The binder covered a mostly helical face of Cse2/CasB, a type I-E CRISPR-associated protein from Lactobacillaceae. Aliphatic and aromatic side chains filled the middle of this surface, with an arginine at one end and an acidic loop at the other.

Target sequence: DISNDPTGRPTYAETAIYAALRCYAIHQQAVEESVYAQSFSKDKTKNPEGVTFFNALAGLRTNDETRVALDRRVQALLASRNLANTFKSITQLTRILKSSNRELKVDYARLAQDLFLFETSFEMANRICLKWGQQYYWQPSKEASNSEDKN

The starting design was a two-helix minibinder of 63 residues: MSIEEFVKKLKEVAKGIAESIIDAYEEYGPESLEDRAEVVRAVLAAQAFFIKAFEEEEEEEEE

Modelled complex:
């Protein structure tokens, strides 16, 4: 019942859409090529052009000088169920991603879907945060986390 | 980049966002014409907002 807007508008979709587009706009600023692409491919013989938002952040974990601070920000986000704080954290993480100058394309449509679902219930927010954690700690290279897996 | 290039790219993201949220309705509840219309309205409003914000930023740089 805390998820409903008595005015009858679908406030969950509206806020998720604005948050995702804001992040896209921040990322796209001063970049010639699009920073948006789908993170899945309809044709299973082809690799997807984009990655999920948290998978993109995972790529930044290779920088030992900044990894601890990045992990701390993401861990705080994953522990939060406060919608406003989550949106603010994702916006700040987008600024970090943009400043990294990596040439990744991010699936901002999937981010919008995740944020929409996050708003719908406590159970769904838990599922979304778990999914984000799995994406953030995904290992695209075995060298990056060999010893941590064993301990 | 130009305003025309930004608008083109923004529309692609906005379309993807609308489609992905509508897909979520299909998975987690019955889809209705009202819900779909609300998503489209919200996407178009957000799109217009960010186009205007881009235009205002260019005017500040010119001056």
């Amino acid at each position: 019942d805390i998820s409903n807007d008595p005015t009858g508008r679908p406030t969950y979709a509206e806020t998720a859409i604005y948050a995702a587009l804001r992040c896209y706009a921040i990322h796209q600023q001063a970049v010639e090529e699009s920073v948006y692409a789908q993170s899945f491919s309809k044709d299973k013989t082809k690799n997807p052009e984009g990655v999920t938002f948290f998978n993109a952040l995972a790529g930044l974990r290779t920088n030992d000088e900044t990894r601890v601070a990045l992990d701390r920000r993401v861990q705080a986000l994953l522990a939060s169920r406060n919608l406003a704080n989550t949106f603010k954290s994702i916006t700040q993480l987008t600024r970090i991603l943009k400043s990294s100058n990596r040439e990744l394309k991010v699936d901002y449509a999937r981010l919008a879907q995740d944020l929409f679902l996050f708003e719908t219930s406590f159970e769904m927010a838990n599922r979304i945060c778990l999914k984000w954690g799995q994406q953030y700690y995904w290992q695209p290279s075995k060298e990056a986390s060999n010893s941590e897996d064993k301990n | 980049m130009s305003i025309e290039e930004f608008v083109k790219k923004l529309k692609e993201v906005a379309k993807g966002i609308a489609e992905s949220i509508i897909d979520a309705y299909e998975e987690y509840g019955p889809e209705s014409l009202e819900d779909r219309a609300e998503v489209v309205r919200a996407v178009l409003a957000a799109q217009a907002f960010f186009i205007k914000a881009f235009e205002e930023e260019e005017e500040e740089e010119e001056e």

Its first helix ran from the target's Glu32 loop across Tyr24, Leu21 and Ile17 to Phe116 and Leu117, while its second lay along target Pro10, Glu14 and Tyr18. All structures and binding outcomes here were computed, and none was measured. Each mutant was made from the best design at that point, called the template, and compared with it.

## Mutant 1: D23E

D23E left predicted binding essentially unchanged, and the template stayed. Binder Asp23, on the first helix, had only grazed target Gln113, whereas the longer glutamate formed a hydrogen bond with it. Elsewhere, binder Glu38 lost contact with target Pro10. The added hydrogen bond brought no net benefit.

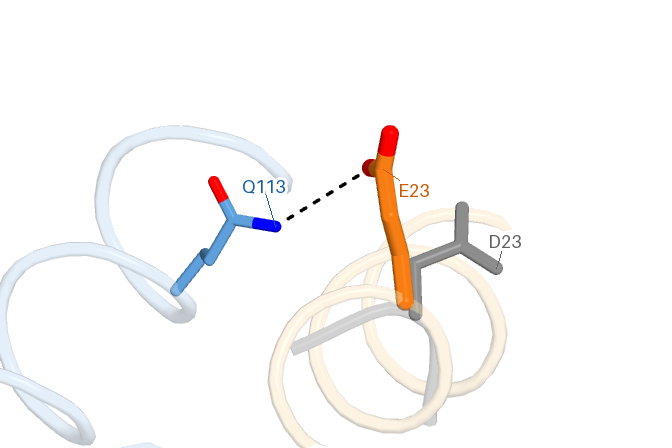
D23E beside target Gln113, with the old side chain in gray, the new one in orange and the target in blue. Each close-up shows one of several predicted models, with close polar atoms joined by dashes; a bond that most other predictions lack is treated as absent in the text.

## Mutant 2: R36F, F49E, F50Y

With R36F, F49E and F50Y in the second helix, the design scored far below the template. Binder Glu49 hydrogen-bonded to target Tyr18, where phenylalanine had packed. Tyr50 kept target Leu21 and Arg22 but lost Tyr18 and Ala25, and position 36 made no lasting contact in either form. Poorer nonpolar cover of Tyr18 may have been responsible, though the substitutions were not tested separately.

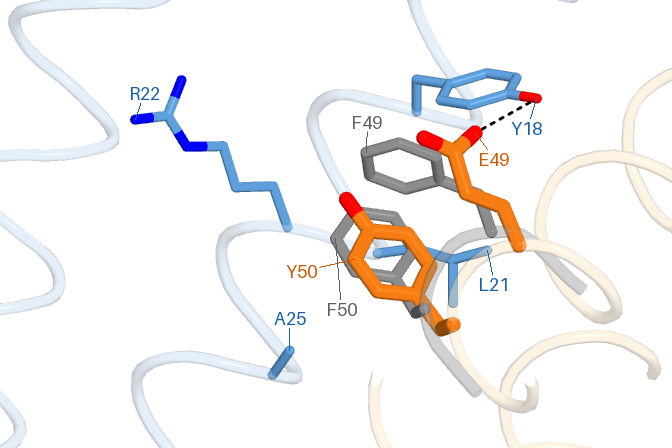
F49E and F50Y with target Tyr18, Leu21, Arg22 and Ala25.

## Mutant 3: L10E, V39I

Computed binding went down with L10E and V39I. Binder Leu10 had rested against target Tyr24, and glutamate touched both that ring and Leu21. On the second helix, position 39 stayed at the fringe of the interface. The likely cost was placing a carboxylate, which prefers water, against hydrophobic side chains.

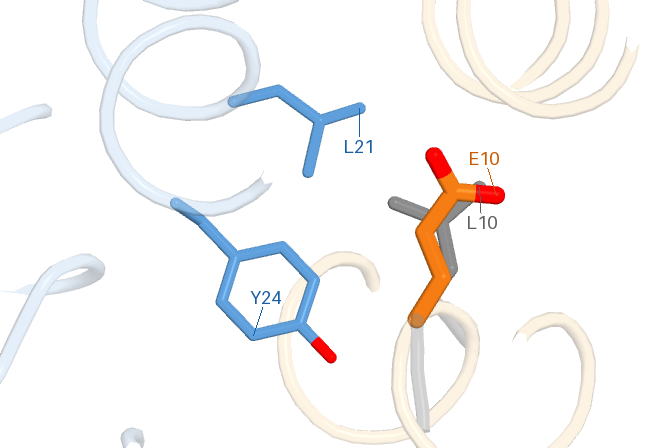
L10E beside target Leu21 and Tyr24.

## Mutant 4: A42I

A42I improved predicted binding, and this mutant became the template. On the second helix, binder Ala42 had reached only target Glu14, while isoleucine also met target Ile17, probably filling spare room beside the hydrophobic patch. Target Arg9 gained a salt bridge to binder Asp35, as well as packing and a backbone hydrogen bond with binder Tyr25. Binder Ile21 and Ala24 gave up some packing.

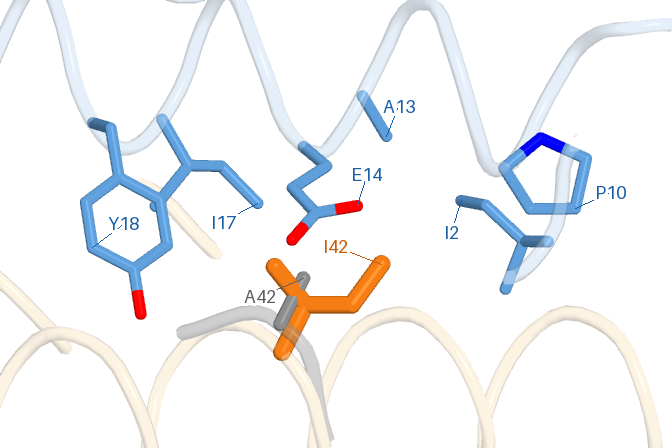
A42I among target Pro10, Ala13, Glu14, Ile17 and Tyr18.

## Mutant 5: K9T, L10K, E12D

The mutant carrying K9T, L10K and E12D was far less likely to bind, by the model. In the template's first helix, Lys9 had hydrogen-bonded to the backbone of target Glu32, Leu10 had covered target Tyr24, and Glu12 had brushed target Tyr36. The mutant could not be placed reliably on the target, so its contacts offered no explanation.

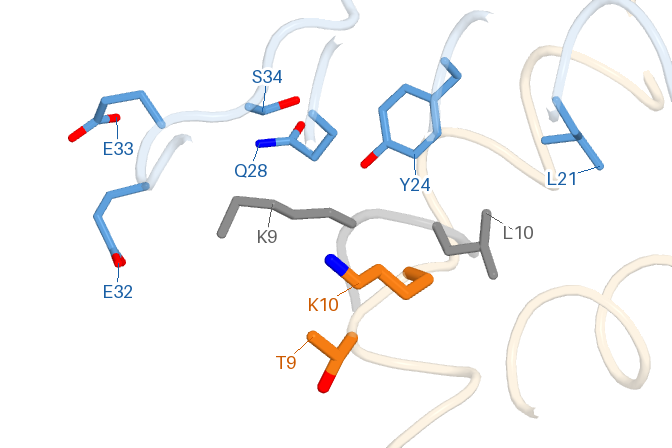
K9T and L10K laid onto the template's pose, near target Tyr24, Glu32, Glu33 and Ser34.

## Mutant 6: K9T, E12S

Together, K9T and E12S sharply reduced predicted binding. Binder Thr9 leaned on target Tyr24, abandoning lysine's hydrogen bond to Glu32 and its packing against Glu33 and Ser34. Position 12 remained marginal to target Tyr36. Since Leu10 was intact this time, the result suggested that the hold on the acidic loop mattered in itself, although Ser12 may have contributed.

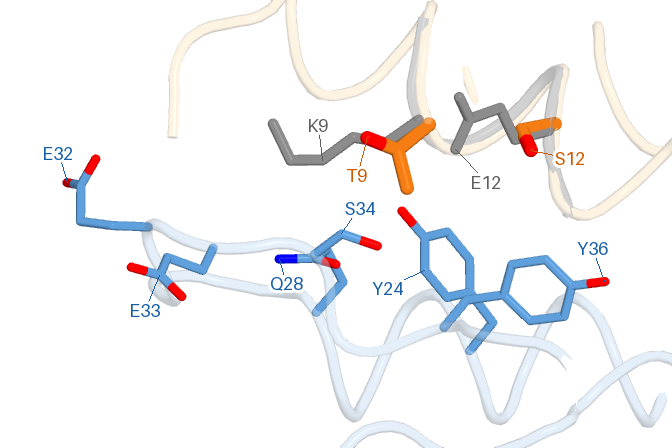
K9T and E12S with target Tyr24, Glu32, Glu33, Ser34 and Tyr36.

## Mutant 7: I17E, E38N, A46R

Combining I17E, E38N and A46R gave a design that scored far below the template. Binder Ile17 had sat among target Ile17, Leu21, Ala109 and Ala112, while Glu38 and Ala46 had touched target Pro10 and Tyr18, respectively. No dependable complex emerged for the mutant. Burying a charge at position 17 was a plausible cause, but the other substitutions could not be excluded.

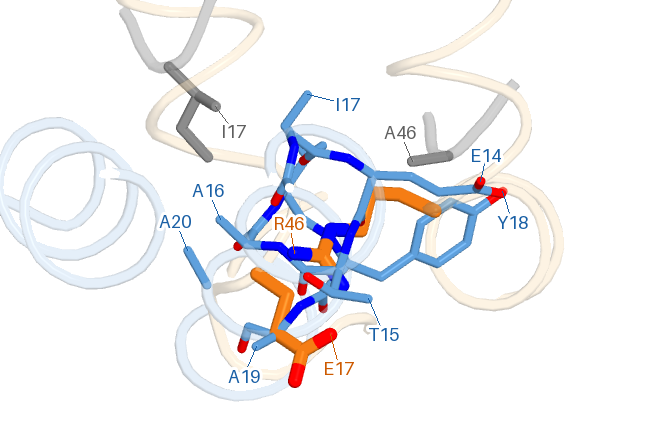
I17E and A46R superimposed on the template's pose, near target Glu14, Ile17 and Tyr18.

## Mutant 8: D35W, A46M, F50I

D35W, A46M and F50I sent computed binding steeply down. These second-helix substitutions removed the charge that had paired with target Arg9, added bulk beside target Tyr18, and took away the ring that had spanned target Tyr18, Leu21 and Arg22. The mutant's placement was too uncertain to show which mattered most.

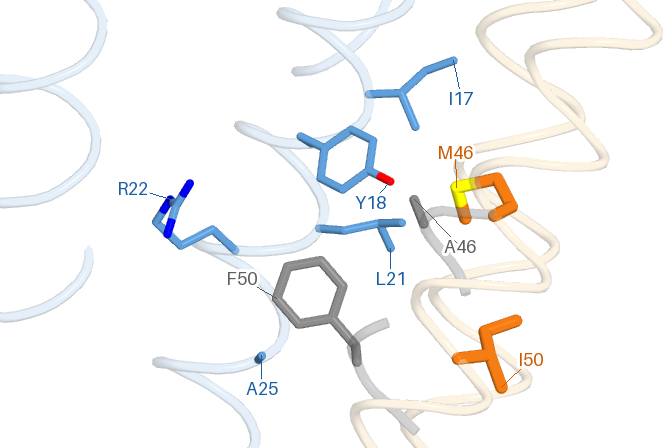
A46M and F50I laid onto the template's pose, with target Tyr18, Leu21 and Arg22.

## Mutant 9: L10D

With L10D alone, the design was predicted to bind much more weakly. Aspartate still touched target Tyr24, but binder Val13 lost target Leu21, and binder Asp35 lost its salt bridge to Arg9. This substitution isolated the importance of position 10, where a short, charged side chain was apparently a poor replacement for leucine's nonpolar surface against the ring.

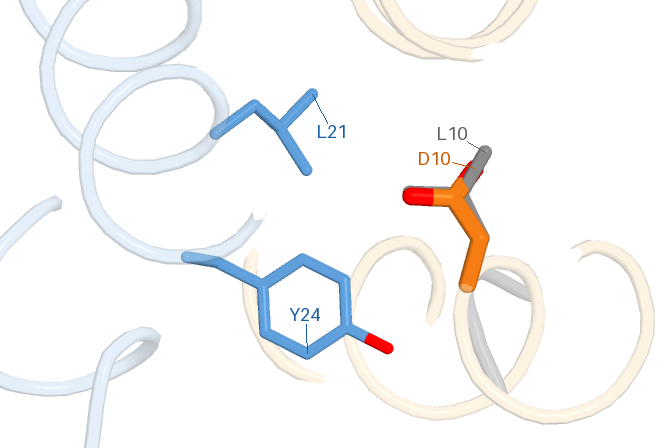
L10D next to target Leu21 and Tyr24.

## Mutant 10: G16F, I17L, Y28W

Predicted binding was greatly reduced by G16F, I17L and Y28W, all in the first helix. Binder Phe16 settled against target Tyr36, and Leu17 exchanged target Ile17 for Ala20 and Tyr108. Trp28 kept target Leu117 but lost tyrosine's hydrogen bond to Thr120, and binder Val13 parted from target Leu21. The added bulk and altered branching may have changed how the helix was seated.

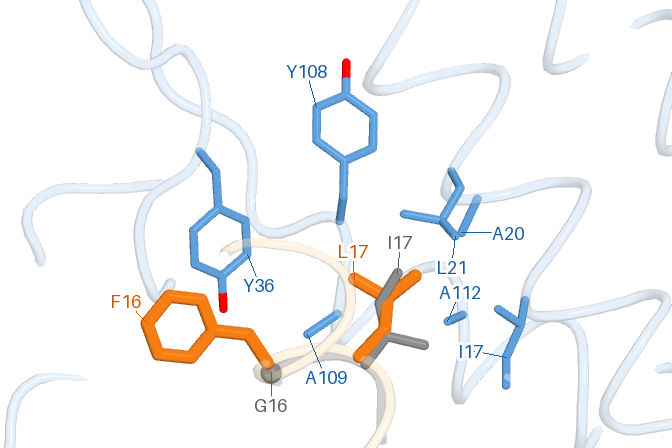
G16F and I17L among target Ile17, Ala20, Leu21, Tyr36 and Tyr108.

## Mutant 11: E5K, I17T, A24Q

By the model, E5K, I17T and A24Q made binding far less likely. Binder Lys5 removed a like-charge pairing with target Glu32 but found no steady partner. Thr17 lost target Leu21, and Gln24 traded target Phe116 for Gln113. Binder Lys9 and Ser20 also lost their hydrogen bonds to the target backbone. More polar side chains on the hydrophobic face probably outweighed any electrostatic relief.

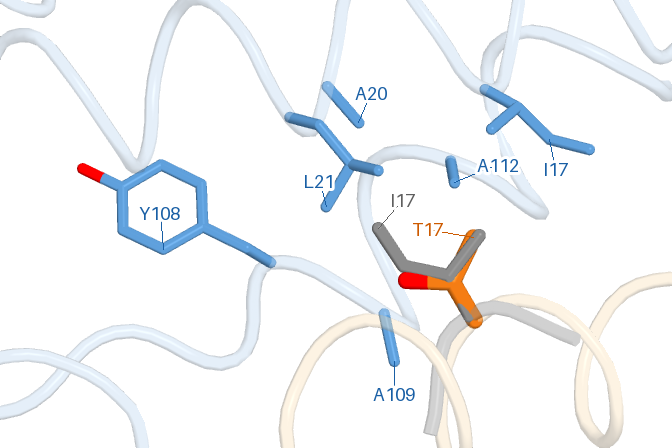
I17T with target Ile17, Leu21, Ala109 and Ala112.

## Mutant 12: Y28L, E63Q

The mutant with Y28L and E63Q scored above the template and replaced it, carrying A42I along. Binder Leu28 gave up the hydrogen bond to target Thr120 but still packed against it and Leu117, and additionally reached Arg9 and Phe116. Binder Tyr25 lost its hydrogen bond to the Arg9 backbone. The terminal residue 63 had no stable target contact before or after, so leucine's fit was the likelier explanation, though it was not tested alone.

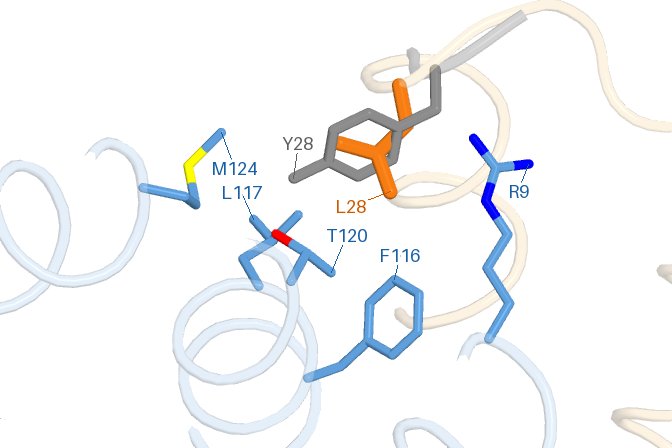
Y28L among target Arg9, Phe116, Leu117 and Thr120.

## Mutant 13: L10T, A46Y

L10T with A46Y reduced predicted binding. Binder Thr10 scarcely reached target Tyr24, and Val13 lost target Leu21. On the second helix, Tyr46 spread from target Tyr18 to Ile17 and Glu14, hydrogen-bonding to the latter, but the backbone hydrogen bond from position 46 to Tyr18 disappeared, as did binder Phe49's packing there. The new contacts seemingly did not repay those lost.

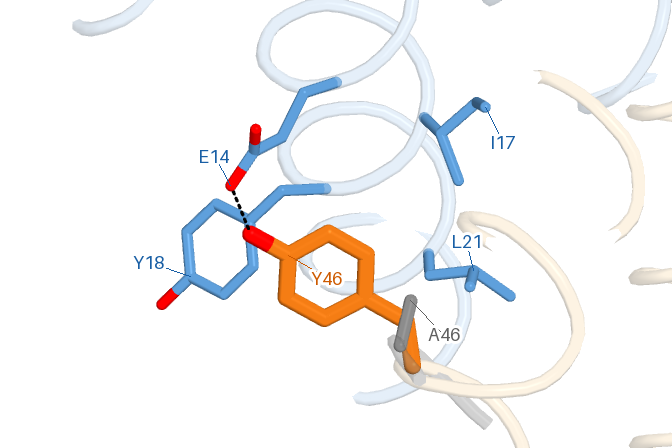
A46Y beside target Glu14, Ile17, Tyr18 and Leu21.

## Mutant 14: K9P, L10M

The pair K9P and L10M gave a design predicted to bind more weakly. Binder Met10 preserved contact with target Tyr24, but Pro9 retained only Ser34 of the target loop, and binder Met1 left target Gln28. Proline could not supply lysine's hydrogen bond to Glu32, and it may also have disturbed the first helix.

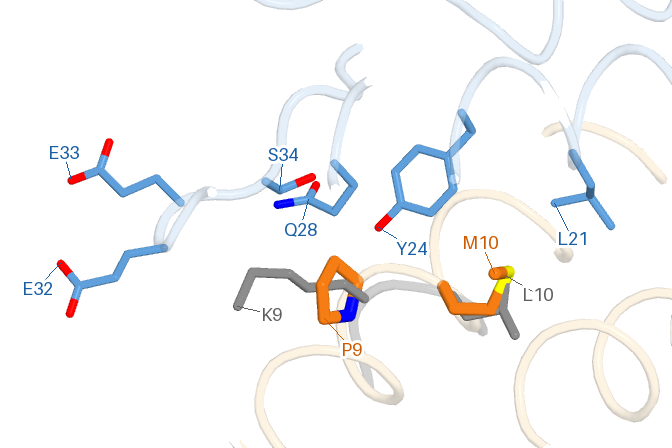
K9P and L10M with target Tyr24, Gln28, Glu32 and Ser34.

## Mutant 15: I17V, P30D, E31S

Computed binding went up with I17V, P30D and E31S, and all three entered the template. Binder Val17 lost target Leu21 but kept a nonpolar surface against Ile17, Ala109 and Ala112. In the loop between the helices, Asp30 formed a salt bridge with target Arg9 where proline had made no lasting contact, while position 31 remained unengaged. The backbone of binder Met1 also gained a hydrogen bond to target Glu32. The new charge pair plausibly helped, but its share was not isolated.

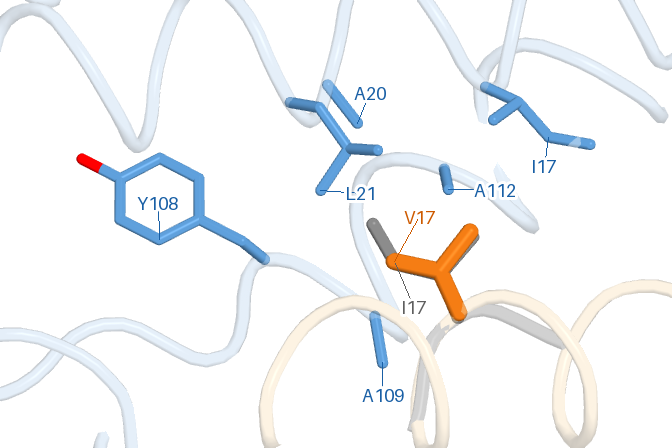
I17V with target Ile17, Leu21, Ala109 and Ala112.

## Mutant 16: E5D, K9V, L10Y

After E5D, K9V and L10Y, the design scored far below the template. Binder Asp5 no longer crowded target Glu32, and Tyr10 added packing and a backbone hydrogen bond with target Leu21. However, Val9 could not hydrogen-bond to Glu32, binder Val13 lost Leu21, and binder Ser20 lost its hydrogen bond to target Ala109. The larger ring may have gained its contacts at its neighbors' expense.

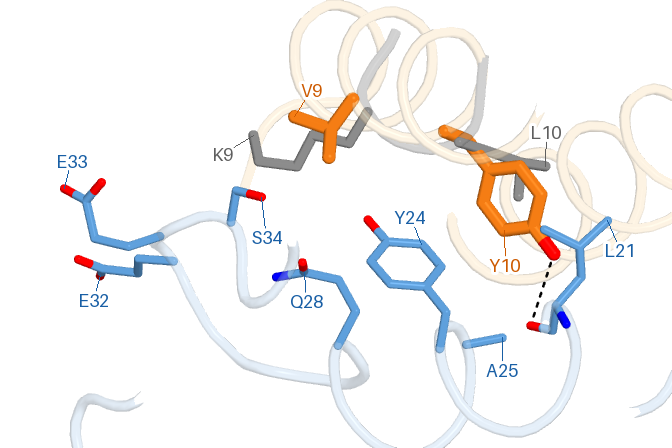
K9V and L10Y near target Leu21, Tyr24, Glu32 and Ser34.

## Mutant 17: Y25Q

Predicted binding was about the same with Y25Q, which was not kept. In this template, binder Tyr25 again hydrogen-bonded to the backbone of target Arg9 and lay against Arg9 and Phe116. Glutamine retained only Phe116, and the hydrogen bond from binder Lys9 to target Glu32 was among the losses elsewhere. The contacts did not explain why this cost so little.

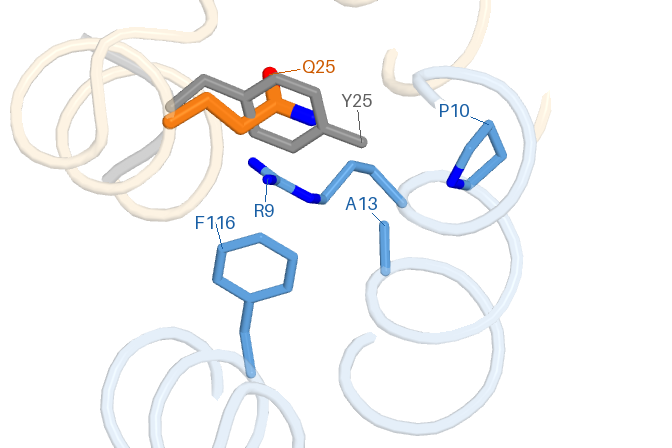
Y25Q beside target Arg9, Pro10, Ala13 and Phe116.

## Mutant 18: E5D, V13E, E61W

E5D, V13E and E61W left the design much less likely to bind, by the model. Binder Val13 had nestled among target Leu21, Tyr24 and Tyr36, whereas Glu5 and Glu61 had been peripheral, near target Glu32 and Gln29. A charge in valine's hydrophobic site was the most probable cause, but there was no trustworthy bound arrangement to confirm it.

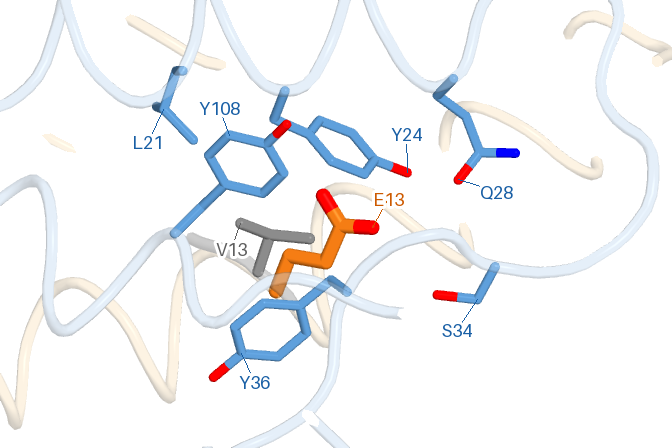
V13E laid onto the template's pose, among target Leu21, Tyr24 and Tyr36.

## What the predictions favored

The best design was mutant 15, which combined I17V, Y28L, P30D, E31S, A42I and E63Q. It scored far above the starting design, and its interface was predicted with confidence.

Final sequence: MSIEEFVKKLKEVAKGVAESIIDAYEELGDSSLEDRAEVVRIVLAAQAFFIKAFEEEEEEEEQ

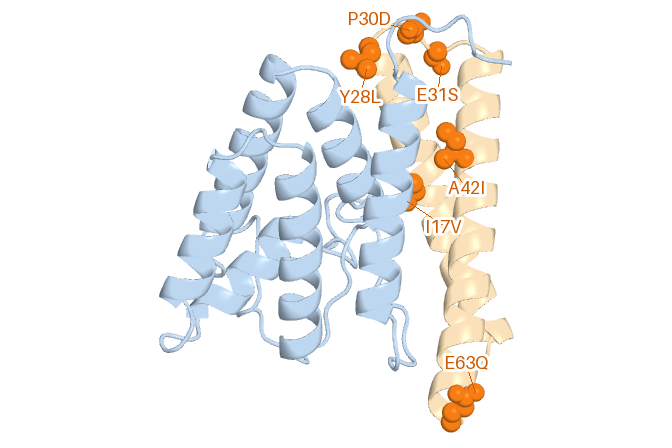
The final complex, with the target in pale blue, the binder in pale orange and side chains that differ from the start as orange spheres.

The predictions favored a stripe of modestly sized nonpolar side chains along the first helix. Binder Leu10 and Val13 covered the region around target Tyr24, Val17 and Ile21 met target Ile17 and Ala112, and Ala24 and Leu28 lay on target Phe116 and Leu117. On the second helix, they favored Ile42 against target Glu14 and Ile17, with a small Ala46 and the rings of Phe49 and Phe50 around target Tyr18. Polar contacts flanked this core, with binder Lys9 at the acidic loop, Ser20 at the backbone of target Ala109, and Asp30 opposite target Arg9. Binder position 23 tolerated glutamate, and position 25 glutamine.

The predictions disfavored mutants with charged or polar residues at binder positions 10, 13 or 17, larger residues at 46, or replacements for Phe49 or Phe50. Every mutant that replaced Lys9 or Leu10 also scored lower. Among these warnings, only L10D rested on a single substitution. Overall, the target favored a close nonpolar fit in the center and complementary charges at the ends, and an extra hydrogen bond did not make up for disrupted central packing.